# Reading the interface between a minibinder and a Babuvirus capsid protein

The target was a capsid protein from Babuvirus, a genus of plant viruses. The sequence used may represent just one domain.

Target sequence: MFRQEMARYPKKSIKKRRVGRRKYGSKAATSHDYSSSGSILVPENTVKVFRIEPTDKTLPRYFIWKMFMLLVCKVKPGRILHWAMIKSSWEINQPTTCLEAPGLFIKPEHSHLVKLVCSGELEAGVATGTSDVECLLRKTTVLRKNVTEVDYLYLAFYCSSGVSINYQNRITYHV

Starting binder: QYEEELKFVQKQFQKKKRRLERAQRELKNSTSKKKRKRLRRLIRLLKKLLKRFAKAIKIIRKKIKKQ

Predicted complex (target, then binder):
């Protein structure tokens, strides 16, 4: 399936006047992909974060216009895996400083410093008598986020009962 | 609770302020056109970022007054 761009093409035809700030970067012929994948265990009642960004820290800025996420995880019946991609103005050592569990919302006092890029949930079925339910999430999202050399990009996960995750994330960006 | 958050955000503010000061010194000492352009951009970013830290500190102080 290849969904054609919808209202976003009108954004490209913005030779008409625009309201608001001009976006930094655009979808151009120089698109790049950055992939990150791994196996992680997120303990119960724990927000776990890890950094995801192109490795070249000498880039002054880049524009992310697409994100792909594949999650394969084992979730206790009736529980929800919460996930988020966030852009932070500092290196996160303790995620609960800026994130509220379980939904991984940004704390209001940090809303100028930490931005939610995208997020979602993955719910296990309500089957009983079994330990973990294998769950799959596949998501593609169009984004419009500038990342500069003073920003940090992270994935965050939370599940109250804990969760074992295999993830694949790909961001498509311009320089 | 919020007092600890305030200390953390203030610490991060000082880290970014020191980075700004280093970039400003580096700009004064640089003769490379390309490097100077990059440094001016970085300085602009850090100044905007410090304004955002100031807003966060103000919000946290308000919450401390309310508790």

The site on the target combined nonpolar side chains, including P60, W90, L113 and V150, with charged ones, including K107, E109 and E149. Much of it lay in loops, against which the 67-residue minibinder rested two helices. All structures and binding outcomes here were computed, not measured.

Each variant was made from, and compared with, the baseline, meaning the best design up to that point.

## 1. R41G

With R41G, the binder's predicted association with the target seemed to hold. R41, in the binder's second helix, had rested against target P60, whereas glycine made no lasting contact. The arginine apparently contributed little, and the starting design remained the baseline.

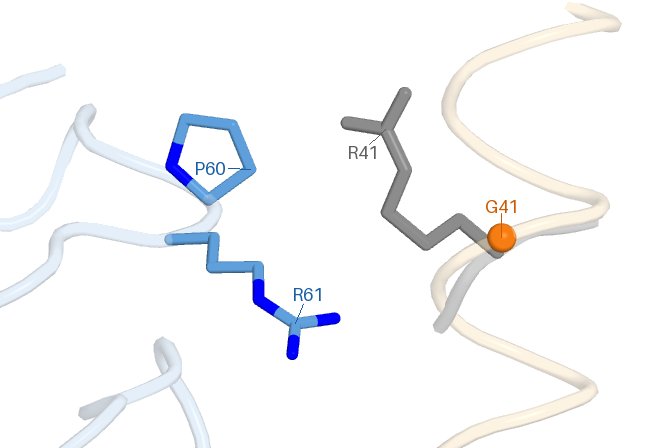
R41G beside target P60 and R61, with the old side chain in gray, the new one in orange and target residues in blue. Only one of the repeated predictions is pictured each time, with dashes for its possible hydrogen bonds; a bond that most other predictions lack is treated as absent in the text.

## 2. A56V

Variant A56V was predicted to preserve affinity. A56, farther along the second helix, had touched target L113, and valine also reached target H110. The position evidently had room for more bulk, but the swap offered no net benefit and was not kept.

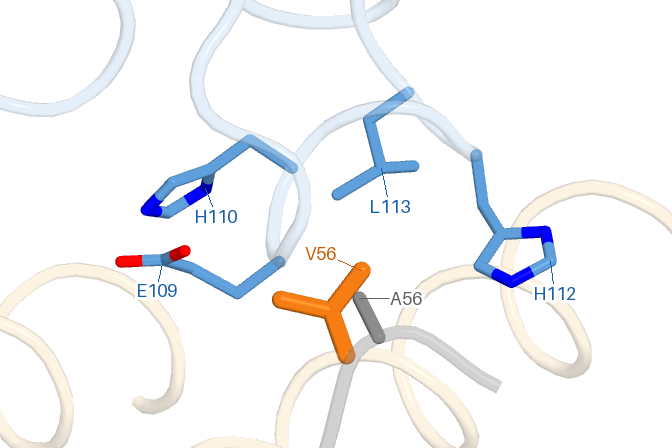
A56V among target E109, H110, H112 and L113.

## 3. K16T

The computed outcome of K16T was a loss of binding. K16, in the binder's first helix, had hydrogen-bonded to the backbone of target S89, while the shorter threonine found no stable partner. That bond had also vanished harmlessly in the preceding variants, so its loss alone was a poor explanation. The baseline kept lysine.

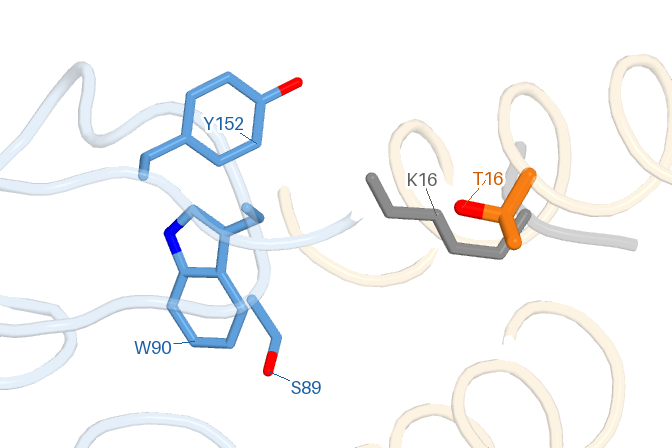
K16T near target S89, W90 and Y152.

## 4. A56L

Modelled binding after A56L was about the same. Leucine retained alanine's contact with target L113 and extended to target W90 and E109, while contacts elsewhere shifted. As with valine, touching more of the target brought no advantage, and the baseline stood.

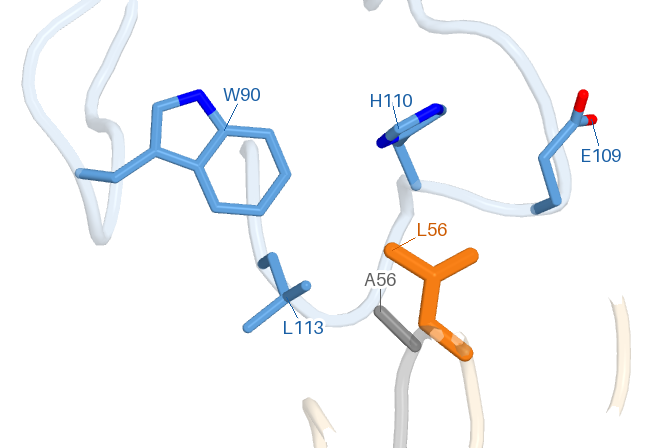
A56L with target W90, E109, H110 and L113.

## 5. E5M/L42P

The E5M/L42P swaps severely compromised predicted affinity and were dropped. Binder E5, in the first helix, had formed a salt bridge with target K107, and binder L42, in the second, had lain against target E149. The variant could not be placed reliably on the target. Proline lacks the backbone amide hydrogen that helices rely on, making it a plausible cause, but neither swap was tested alone.

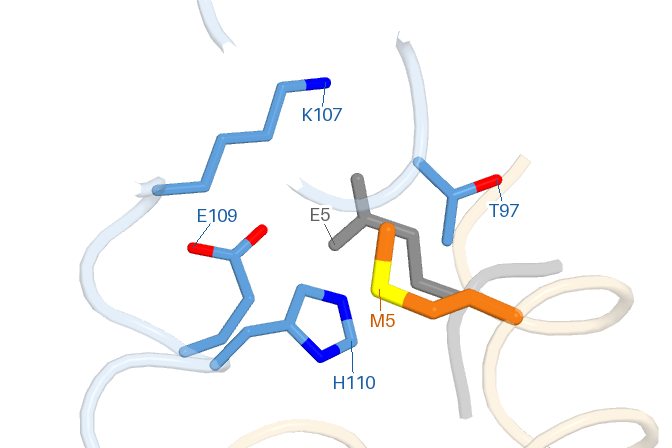
The E5M swap near target T97, K107, E109 and H110.

## 6. A56S

Once A56S was made, the binder was expected to grip the target more tightly than the baseline did. Serine still touched target L113 and added a hydrogen bond to the backbone of target E109. Since valine and leucine had made no difference, the benefit probably came from the hydroxyl rather than from size. A56S entered the baseline.

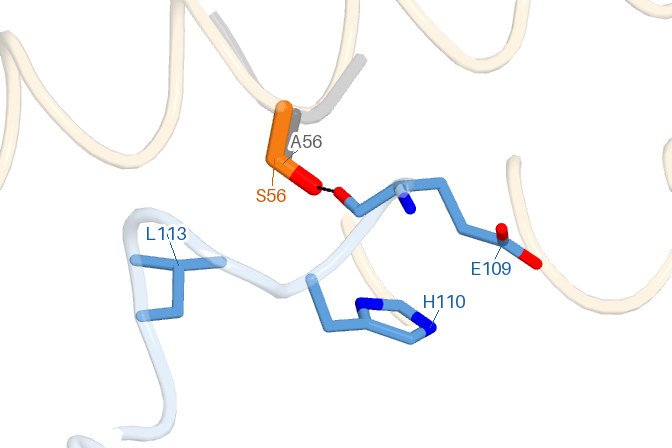
A56S beside target E109, H110 and L113.

## 7. L42N

With L42N, the modelled association deteriorated sharply. Leucine's packing against target E149 gave way to a hydrogen bond with the same residue, and binder L45 lost contact with target V150. The new bond probably could not repay the lost nonpolar packing, and asparagine also suits a helix less well. Leucine stayed.

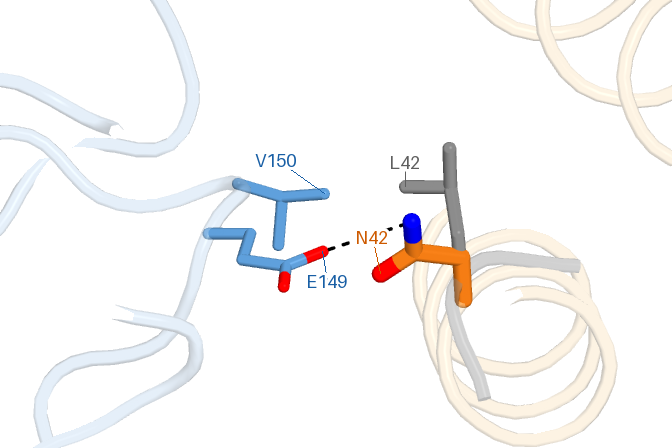
L42N next to target E149 and V150.

## 8. F53M/S56T

Variant F53M/S56T was predicted to lower affinity greatly and was set aside. Threonine preserved serine's bond to the target E109 backbone and its contact with target L113. Binder F53, a helical turn away, had also touched L113, and methionine reached both it and target W90. These contacts did not explain the drop. Losing the rigid aromatic ring or adding a branched side chain could each have contributed.

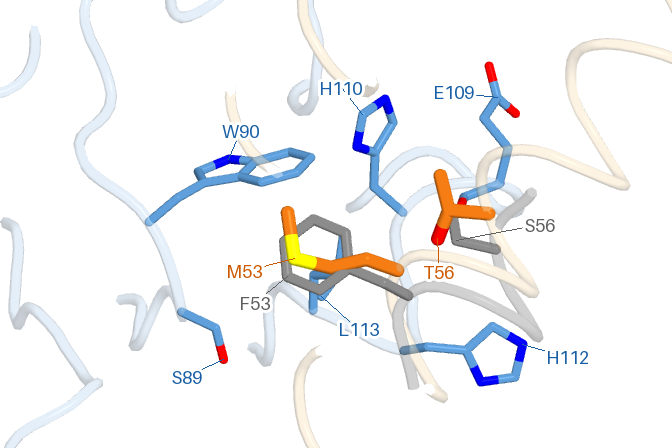
F53M/S56T among target S89, W90, E109, H110, H112 and L113.

## 9. E5Q/I60V

The computed outcome of E5Q/I60V was no real change in binding. Glutamine gave up the salt bridge to target K107, removed a negative charge near target E109 and hydrogen-bonded to target H110, effects that may have cancelled. Valine, late in the second helix, touched target E109 as isoleucine had. Neither swap was retained.

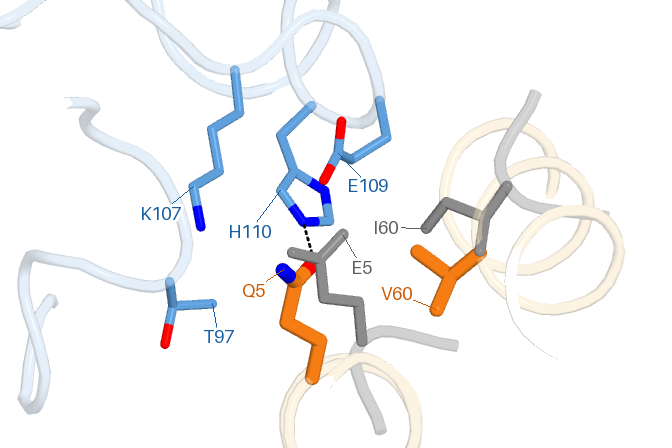
E5Q/I60V with target T97, K107, E109 and H110.

## 10. F53L

Predicted binding after F53L was much weaker. Leucine kept the contact with target L113 and touched target W90, but binder L49 parted from target V150, and binder S56 from target L113. This single swap suggested that phenylalanine's broad, flat ring seated the helix in a way leucine could not. The baseline was unchanged.

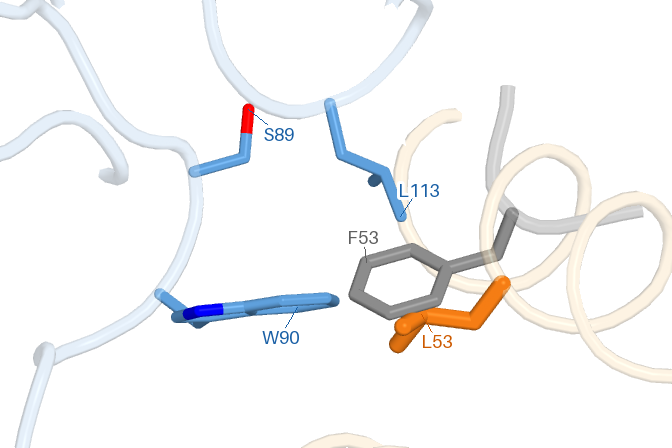
F53L near target S89, W90 and L113.

## 11. R41F

The R41F swap boosted predicted affinity. Arginine had touched target P60, while phenylalanine lay against both P60 and target R61. Binder R19 also gained a salt bridge with target E149. Removing the charge with glycine had not helped, so the gain likely came from the ring, a shape well suited to lying against proline and arginine. R41F joined A56S in the baseline.

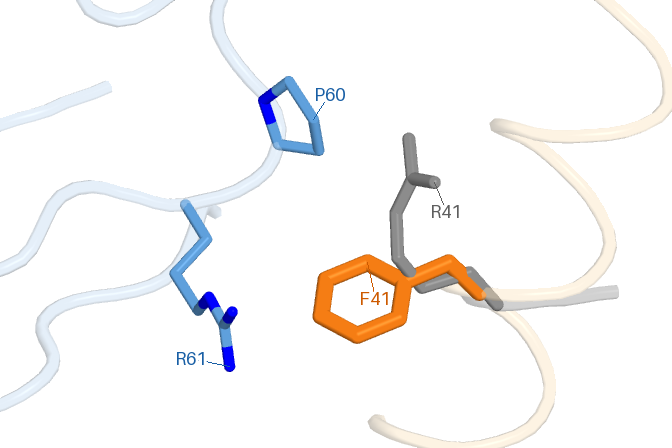
R41F beside target P60 and R61.

## 12. R52N

Once R52N was made, the binder was expected to hold the target about as tightly as the baseline did. R52, in the binder's second helix, had leaned on target H112 and hydrogen-bonded to its backbone. Asparagine kept only the packing. Either the bond mattered little or new bonds from binder E5 and S56 to target H110 compensated. The variant was not adopted.

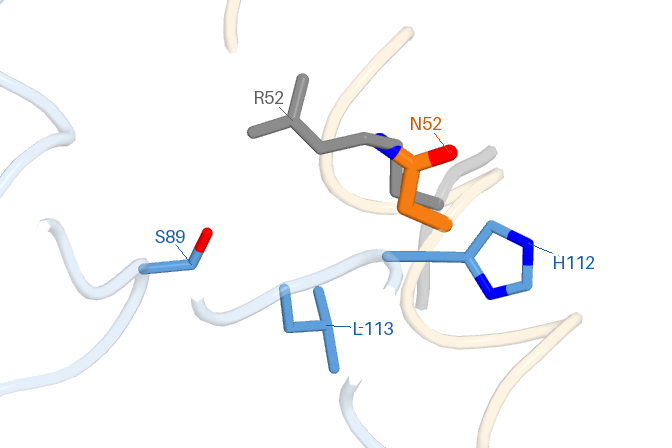
R52N near target S89, H112 and L113.

## 13. K16W

With K16W, the predicted association became far weaker. Tryptophan maintained the bond to the target S89 backbone and added contact with target V150, so the contacts offered no clear cause. Together with K16T, this hinted that the position favored lysine's charge or slender flexibility. The baseline again kept lysine.

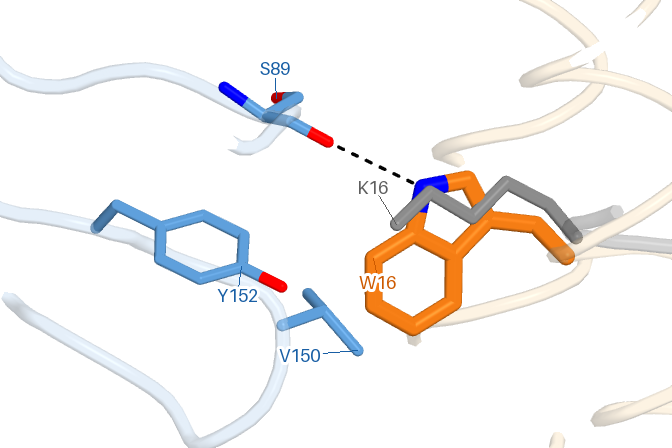
K16W with target S89, V150 and Y152.

## 14. L49N/F53Y

Variant L49N/F53Y was computed to be strongly affinity-lowering and was discarded. Binder L49, midway along the second helix, had sat against target V150, whereas asparagine only grazed target S89, L113 and V150. Tyrosine touched target W90 and L113, as phenylalanine did in this baseline. Both swaps brought polar groups to a largely nonpolar surface, a likely cost that could not be divided between them.

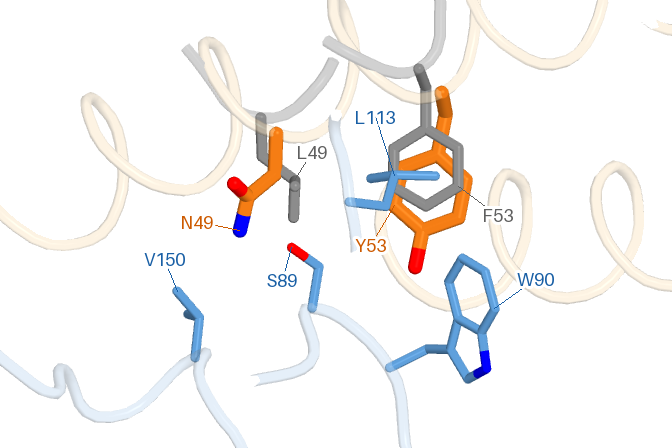
L49N/F53Y among target S89, W90, L113 and V150.

## 15. R52N/K63M

The predicted outcome of R52N/K63M was a gain in binding. Asparagine again stayed against target H112 without arginine's backbone bond. Near the binder's C-terminus, methionine lay against target E109, as lysine had. Because R52N alone had been neutral on the same baseline, the gain pointed to K63M, at least in this pairing, although the contacts did not reveal why. Both swaps were carried forward.

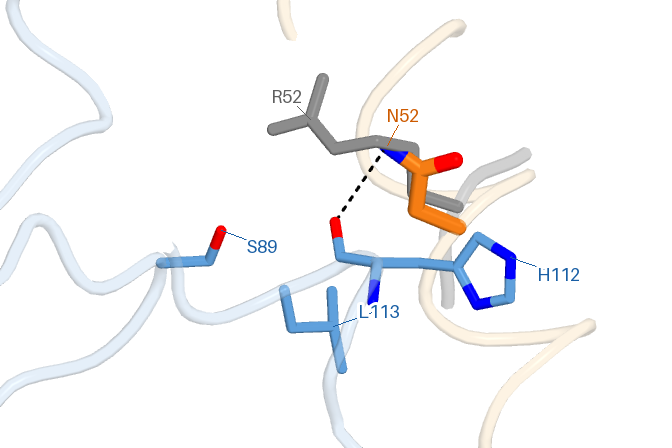
The R52N swap beside target S89, H112 and L113.

## 16. K66N

Modelled binding after K66N was essentially the same. At this end of the binder's second helix, neither lysine nor asparagine engaged the target consistently, which probably explained the indifference. The swap was not kept.

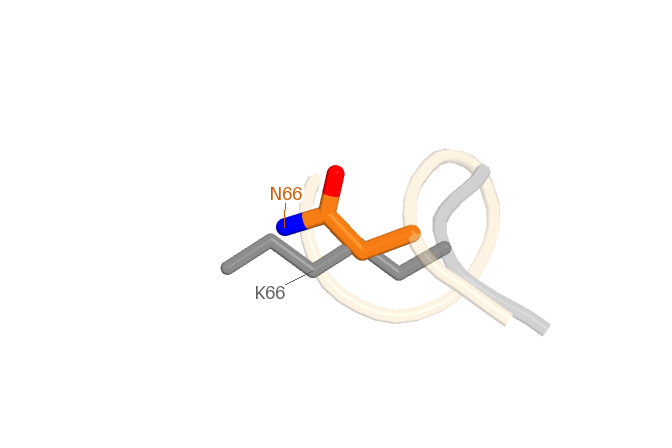
K66N, with no target residue near enough to be drawn.

## The resulting design

The best design overall carried R41F/R52N/A56S/K63M. It was predicted to bind far better than the starting design, and its interface was modelled with confidence.

Final binder: QYEEELKFVQKQFQKKKRRLERAQRELKNSTSKKKRKRLRFLIRLLKKLLKNFAKSIKIIRKMIKKQ

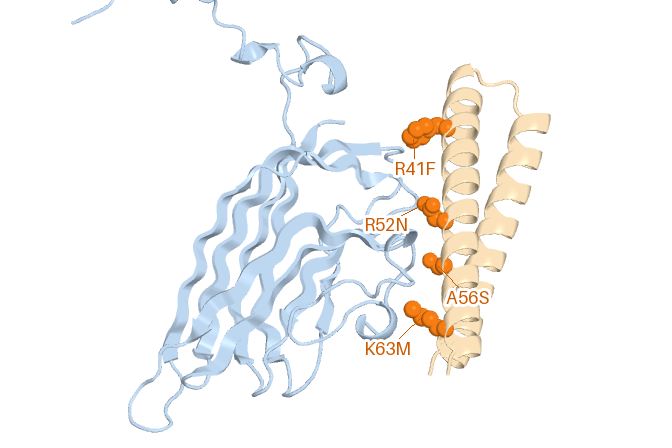
The whole final complex, with the target in pale blue, the binder in pale orange and side chains that differ from the start as orange spheres.

## What this target wanted from a binder

The predictions favored a second helix with a nonpolar face. Binder L42 and F53 appeared especially important, with leucine against target E149 and phenylalanine against target W90 and L113. Along the same helix, they favored an aromatic ring at binder position 41 for target P60 and R61, a small hydroxyl side chain at 56 for the target E109 backbone, and methionine at 63, tested only alongside N52.

Other modelled contacts were never probed by a swap. Binder F8 and Q12 met target W90, binder L45 and L46 met target V150, and binder R19 and R38 formed salt bridges with target E149.

The predictions argued against replacing binder K16 with threonine or tryptophan, L42 with asparagine, or F53 with leucine. Paired swaps also cast suspicion on proline at binder position 42 and added polarity around 49 and 53. Extra nonpolar bulk at 56 gained nothing. Overall, the predictions favored adding a hydrogen bond where existing packing survived, and disfavored trading that packing away to make one.